# Fitting a minibinder to a fungal A/B barrel protein

A lysine sits just past the end of a helix on our target, a stress-response A/B barrel domain-containing protein from Pezizomycotina. It offers a binder both a positive charge and a long hydrocarbon stalk. To one side lies a run of three prolines, and to the other a helical stretch dotted with alanines and charged residues.

The target sequence: MASAASTQVHRVTMFKVPDSSNIQPILDKYTTLAQEAKKDGKPYILRCVAGPAVNDARSQGYTLAAQTTFASLDDMKFYDIECEAHAALKAVAKGKVEPPPLVVYFDSAVGESS

The starting minibinder, 94 residues long: NGEHVSNREVVERALELSNTDEEREALRALAAAGVDLLRFMRGLTDGEADEKHRALAERYGLEFKDVFYVADDLEEAYFQLRRERREARRRRAQ

The two are predicted to dock like this:
Amino acid sequence: MASAASTQVHRVTMFKVPDSSNIQPILDKYTTLAQEAKKDGKPYILRCVAGPAVNDARSQGYTLAAQTTFASLDDMKFYDIECEAHAALKAVAKGKVEPPPLVVYFDSAVGESS
Amino acid sequence: NGEHVSNREVVERALELSNTDEEREALRALAAAGVDLLRFMRGLTDGEADEKHRALAERYGLEFKDVFYVADDLEEAYFQLRRERREARRRRAQ
């Protein structure tokens, strides 16, 4: 059987959250995100970690970071475009973060074991 | 698939979700200008949408942050309405 090779996509999202009391509500949504997010009725987020940024000058004012991993670029695009769980996370973040968040996503080129 | 929602429904719900007068004013201005806010948001990644939001802010003399939040409200409204339509259909099928 030939496999359609898909490189995992890692997404790093960083937020500036000026009022630190607003960090925990956003973290609470990230805590359940991988379980709640469904594509065709099935979980599709392979990994989700998030936490307050450690204070550091190189952080450039970002106070909260998250990393999500997807099996493919298509799954990452679904996360942005169609995912209800992601929309619910954005609704909790609304008004709490300086827009827009910093987002970088990339194909895995190093360190994947798939 | 019966989860269709109209632009009008989404705009009305988003006005209820808006946190500030500035967001509501921006949404009303874009709607009055005939901008297809639902079409503008669908099918785009967040980054692609941000490019559109900046262009809309410039074109209509709005602050980017307000257009950004309007887009968040519209997205939340859209998914709330889709979920409600889906739940109503399930109840009819029981």

Every structure here, and every verdict on whether an edit helps binding, is computed rather than measured. Each round edits the current lead, which is replaced only when a variant is predicted to do better.

## Along the binding face

Round 1 changes R to H at position 54, in binder helix 4, and K to Q at position 65, in helix 5. The old residues only graze target P100 and P99, respectively. The computed effect on binding is unfavorable. Q65 rests against target P99, while H54 makes no lasting contact. These small shifts do not explain the decline.

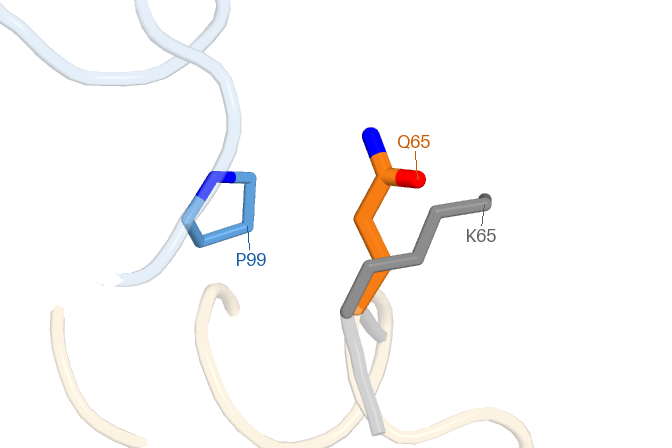
K to Q at position 65 beside target P99, with the old side chain gray, the new one orange and the target blue. Each close-up shows one of several predicted models, with close polar atoms joined by dashes; the description keeps to bonds found in a majority of the models.

Round 2 makes two edits in helix 5, E to M at position 75 and E to W at position 76. E75 touches target A87 and forms a salt bridge with target K90, while E76 lies against target A91. Predicted recognition of the target is far poorer. M75 meets target I81, and W76 covers target A87, A88 and A91. The added hydrophobic contact probably cannot repay the lost charge pair.

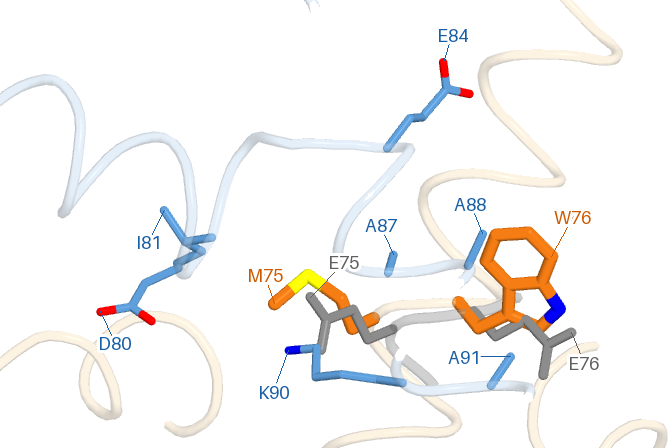
E to M at position 75 and E to W at position 76, with target I81, A87, A88, K90 and A91.

Round 3 tries D to L at position 46, in helix 4, and D to Q at position 72, in helix 5. D46 pairs with target R11 and K90 and makes a backbone hydrogen bond to target D80; D72 skims target K90 and K94. Modeled binding appears diminished. Q72 leans on target K90, but L46 trades the whole polar network for contact with target V103, a likely source of the loss.

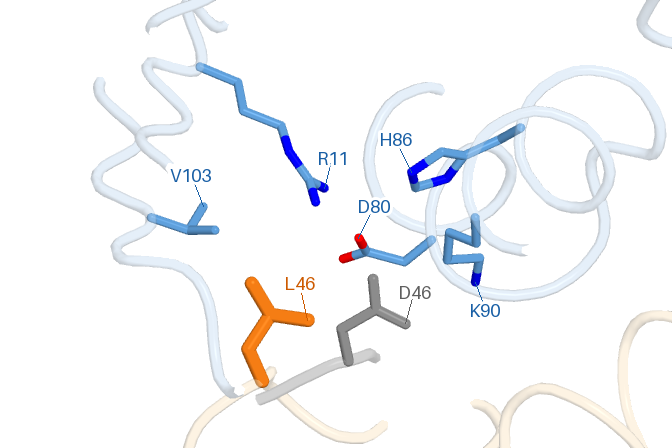
D to L at position 46, among target R11, D80, K90 and V103.

Round 4 changes N to H at position 19, in a loop, and D to W at position 72. Both old residues brush target K94, and D72 also brushes target K90. The model suggests higher affinity than before, and this variant becomes the current lead. H19 settles against target K94, and W72 spreads over target K90, A93 and K94. Aromatic rings plausibly suit the lysine stalks, though neither edit is tested alone.

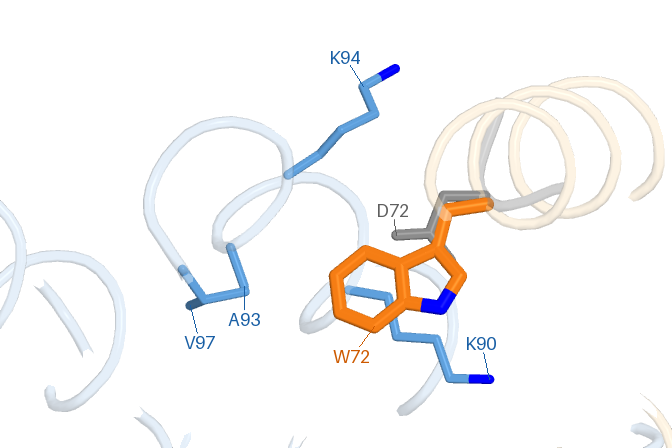
D to W at position 72, with target K90, A93, K94 and V97.

## The proline run and the charged patch

Round 5 brings G to L at position 43, in a loop, and F to W at position 68, in helix 5. G43 hardly reaches target I81, whereas F68 lies along target P99, P100 and P101. The modeled complex suggests much looser binding. L43 finds no steady partner and W68 keeps the prolines, but binder D46 loses its hold on target D80. Either bulkier residue might disturb the fit.

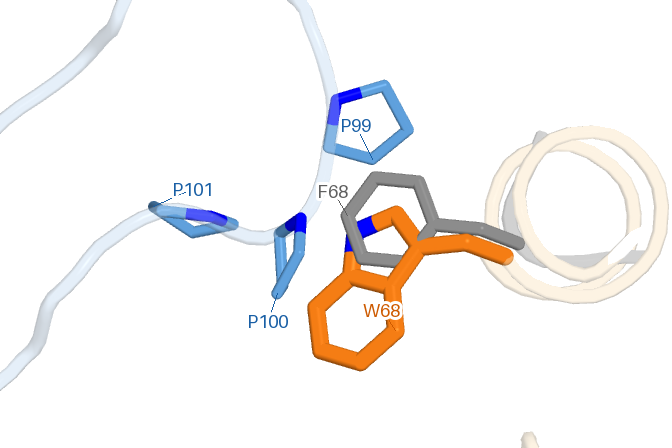
F to W at position 68, beside target P99, P100 and P101.

Round 6 pairs D to N at position 46 with R to T at position 86, far along helix 5. D46 holds target D80 and K90, and R86 forms a salt bridge with target E84. The pair is predicted to reduce affinity. N46 hydrogen-bonds to both of its partners, while T86 loses touch with the target. Giving up both salt bridges is the likely cost.

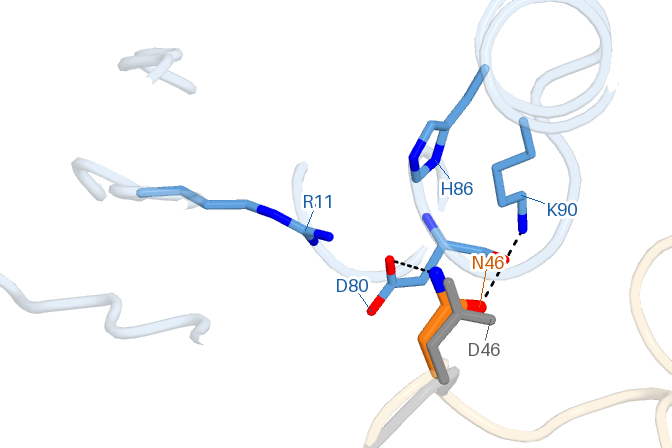
D to N at position 46, with target R11, D80, H86 and K90.

Round 7 changes D to T at position 46 and K to F at position 65. In the current lead, D46 engages target D80 and K90, and K65 rests on target P99. The computed verdict is strongly unfavorable. F65 keeps the proline contact, and T46 hydrogen-bonds to target D80 but has no salt bridge. Like leucine and asparagine, threonine lacks a negative charge, which may matter here, although each came with a second edit.

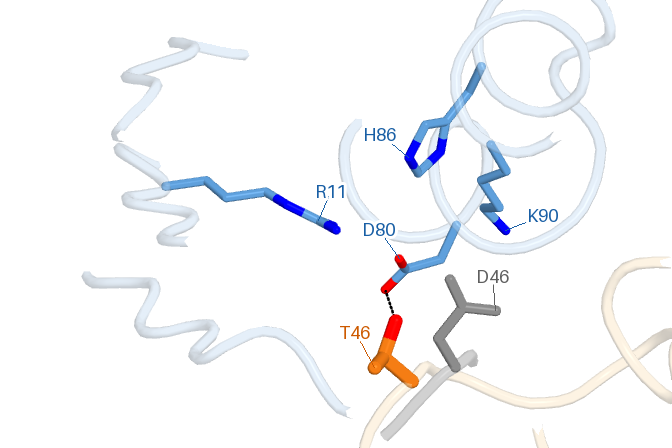
D to T at position 46, with target R11, D80, H86 and K90.

## The charged residues of helix 5

Round 8 makes one edit, D to E at position 73, where the aspartate touches target K94 and pairs with its charge. Recognition is predicted to be poorer than in the current lead. E73 still touches the lysine but loses the salt bridge, even as binder R83 gains one with target E84. The extra methylene probably misplaces the carboxylate.

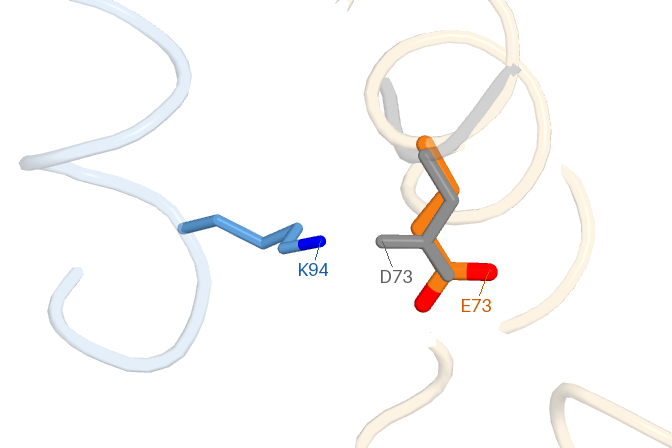
D to E at position 73, beside target K94.

Round 9 swaps R to K at position 83, which has only glancing contact with target E84. Modeled binding appears unaffected, and the current lead keeps its arginine. K83 makes no stable contact, as might be expected of a conservative edit at the rim.

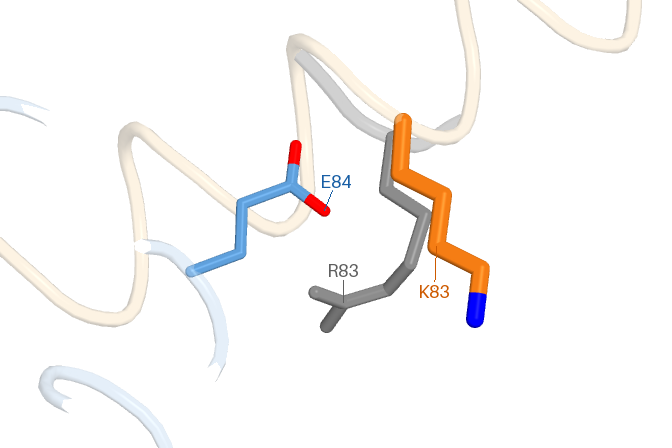
R to K at position 83, near target E84.

Round 10 combines F to R at position 68 with E to Q at position 75. F68 covers the target's proline run, and E75 engages target A87 and K90. The model puts affinity far lower than before. R68 scarcely reaches the prolines, and binder F64 slips off target P100. Q75 hydrogen-bonds to the backbone of target I81 but gives up the salt bridge. Lost ring packing and lost charge pairing could both contribute.

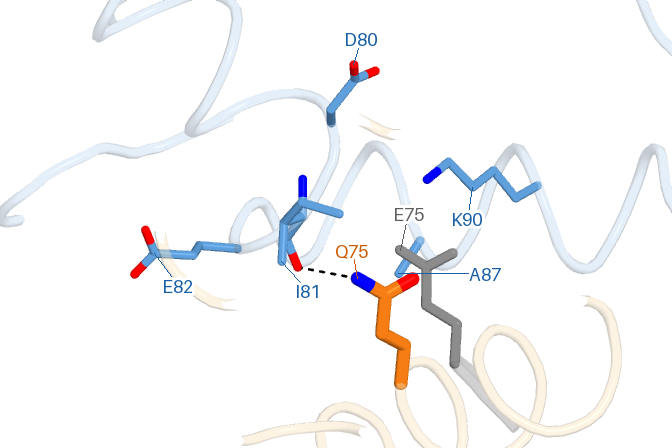
E to Q at position 75, with target I81, A87 and K90.

Round 11 tries E to L at position 76 and R to V at position 86. In the current lead, E76 touches target A91 and pairs with target K94, while R86 pairs with target E84. The modeled complex points to looser binding. L76 only grazes the alanine, and V86 has no steady contact. Binder E23 and R83 take over the salt bridges, apparently without making up the difference.

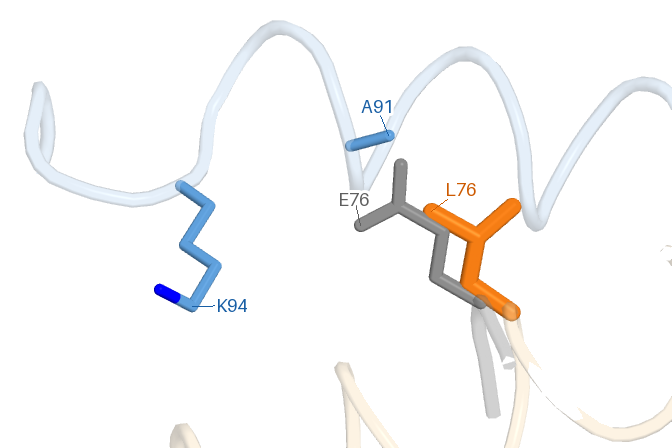
E to L at position 76, with target A91 and K94.

## Around the target's helical stretch

Round 12 changes F to L at position 40, in helix 3, and D to G at position 50, in helix 4. The originals just brush target I81 and P100, respectively. These edits are predicted to weaken affinity. Neither new residue holds the target, and binder D46 loses its bonds to target D80 and K90. The effect may be indirect, since glycine tends to destabilize helices.

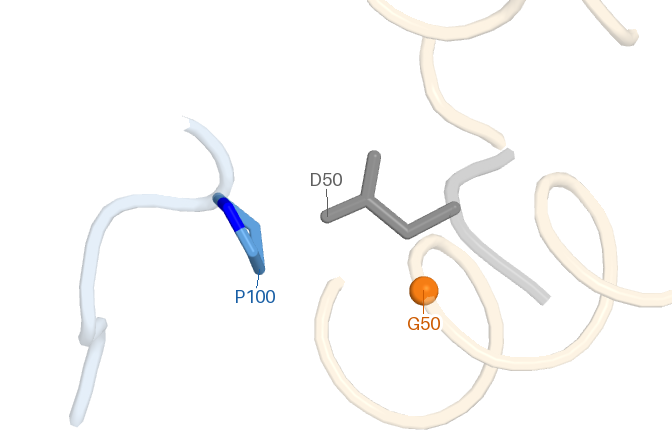
D to G at position 50, near target P100.

Round 13 tests D to I at position 50 and E to V at position 76. D50 skims target P100, and E76 engages target A91 and K94. The computed call is neutral, so neither edit is kept. I50 remains marginal, V76 retains the alanine contact, and binder E23 picks up the lysine. The charge at position 76 seems dispensable in this setting.

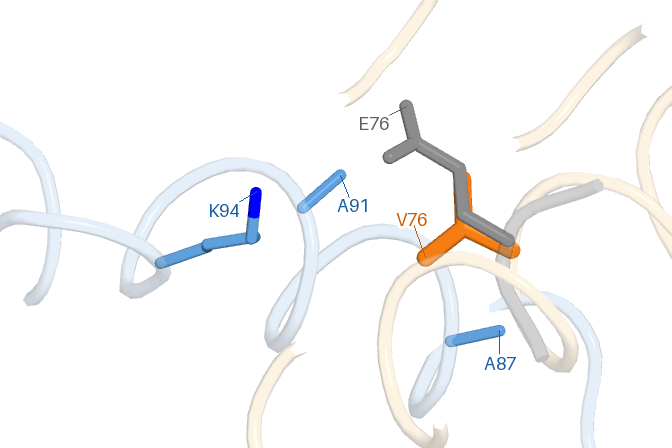
E to V at position 76, with target A87, A91 and K94.

Round 14 makes L to N at position 44, in a loop, and F to Y at position 79, in helix 5. L44 grazes target I81, while F79 lies across target E82, E84 and A87. Predicted recognition is poorer. N44 makes no lasting contact, and Y79 hydrogen-bonds to the backbone of target E82. Binder D46 parts from target D80, which may outweigh the new bond.

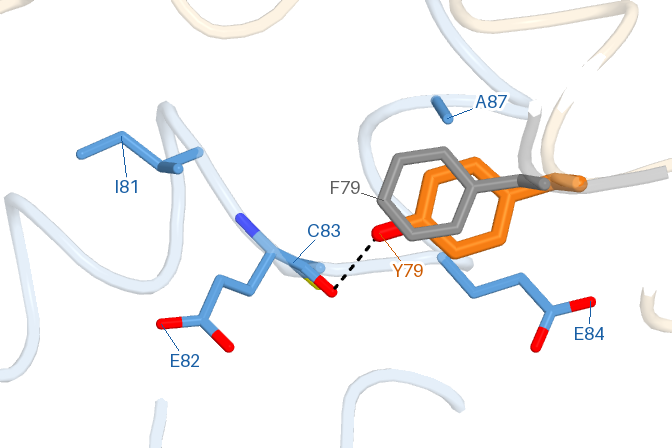
F to Y at position 79, with target E82, E84 and A87.

Round 15 isolates E to F at position 76, replacing the glutamate that meets target A91 and K94. Binding appears diminished in the model. F76 touches target A88 and A91, but binder L17 loses its backbone hydrogen bond to target K94, and binder E75 packs less closely with target K90. A large ring may unsettle this part of the interface.

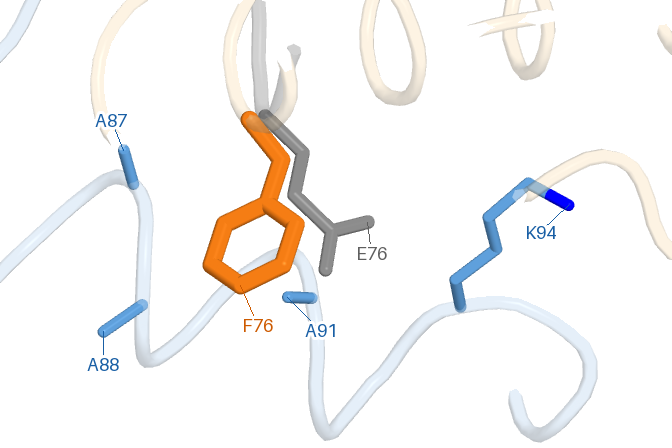
E to F at position 76, with target A87, A88, A91 and K94.

## The target's lysines and nearby backbone

Round 16 changes H to V at position 53, in helix 4, and Y to F at position 69, in helix 5. H53 has no stable target contact. Y69 rests on target K94, G95 and P99 and hydrogen-bonds to that loop's backbone. The model suggests affinity rises, and both edits join the current lead. V53 stays off the target, while F69 nestles against target K94, V97 and P99. A nonpolar ring may fit better, but binder D46 also loses bonds, so the contacts do not fully explain the gain.

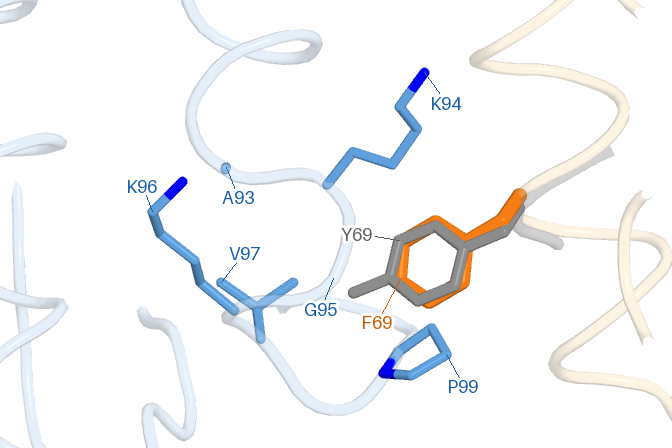
Y to F at position 69, with target K94, G95, V97 and P99.

Round 17 makes two loop edits, H to E at position 19 and L to V at position 44. H19 leans on target K94, and L44 brushes target I81. The modeled complex suggests looser binding. E19 touches the lysine without forming a salt bridge, and V44 has no steady contact. Opposite charges do not automatically pair, and the histidine ring may be the better partner.

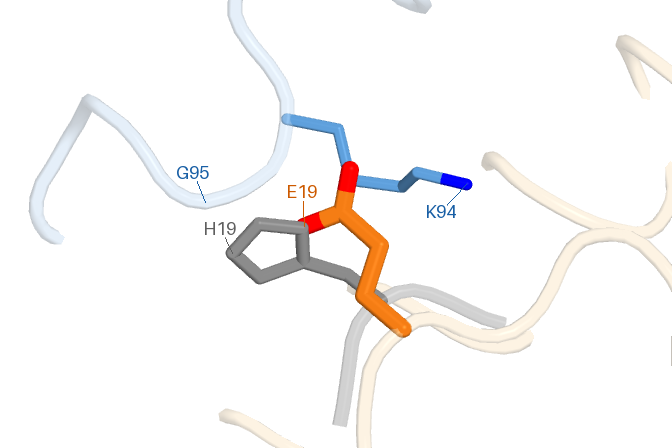
H to E at position 19, with target K94 and G95.

Round 18 changes A to K at position 49, a helix 4 residue with no lasting target contact. The edit is predicted to enhance affinity and is kept. K49 hydrogen-bonds to the backbone of target D80, and binder D46 regains bonds to target R11 and D80. These gains apparently outweigh having the new positive charge near target K90.

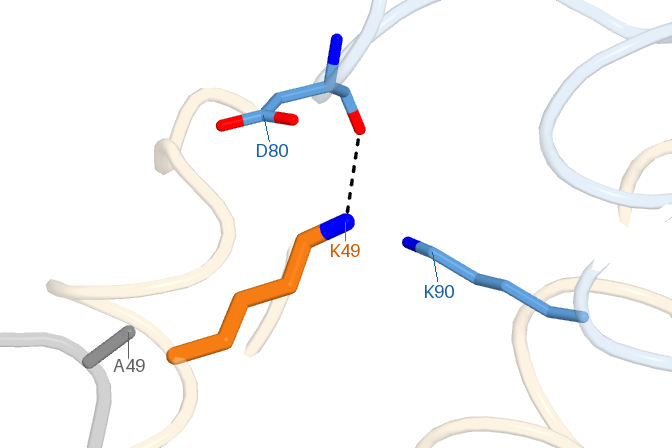
A to K at position 49, with target D80 and K90.

## The whole interface

The best design comes from round 18 and carries H19, K49, V53, F69 and W72. It is predicted to bind far better than the starting design, with a confidently modeled interface.

Its sequence: NGEHVSNREVVERALELSHTDEEREALRALAAAGVDLLRFMRGLTDGEKDEKVRALAERYGLEFKDVFFVAWDLEEAYFQLRRERREARRRRAQ

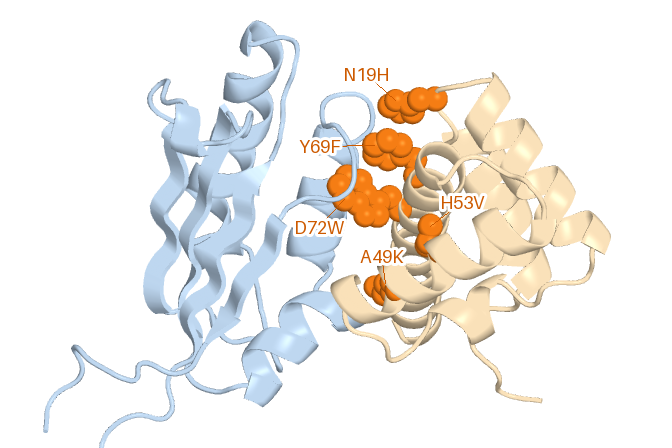
The final complex, with the target pale blue, the binder pale orange and side chains that differ from the start as orange spheres.

The predictions favor aromatic rings along the target's loop: binder F64 and F68 on the prolines, and F69, W72 and H19 around target K94. Farther along helix 5, F79 covers target E82, E84 and A87. They also favor well-placed charges, with binder D46 facing target R11 and K90, E75 facing target K90, the short D73 facing target K94, and R86 facing target E84. A lysine at position 49 adds a link to the target's backbone.

The same predictions argue against trading away the charges at positions 46, 75 and 86, replacing F68, or loosening D46 through nearby edits, though that evidence comes from paired changes. Single edits warn against lengthening D73 or putting a bulky ring at position 76.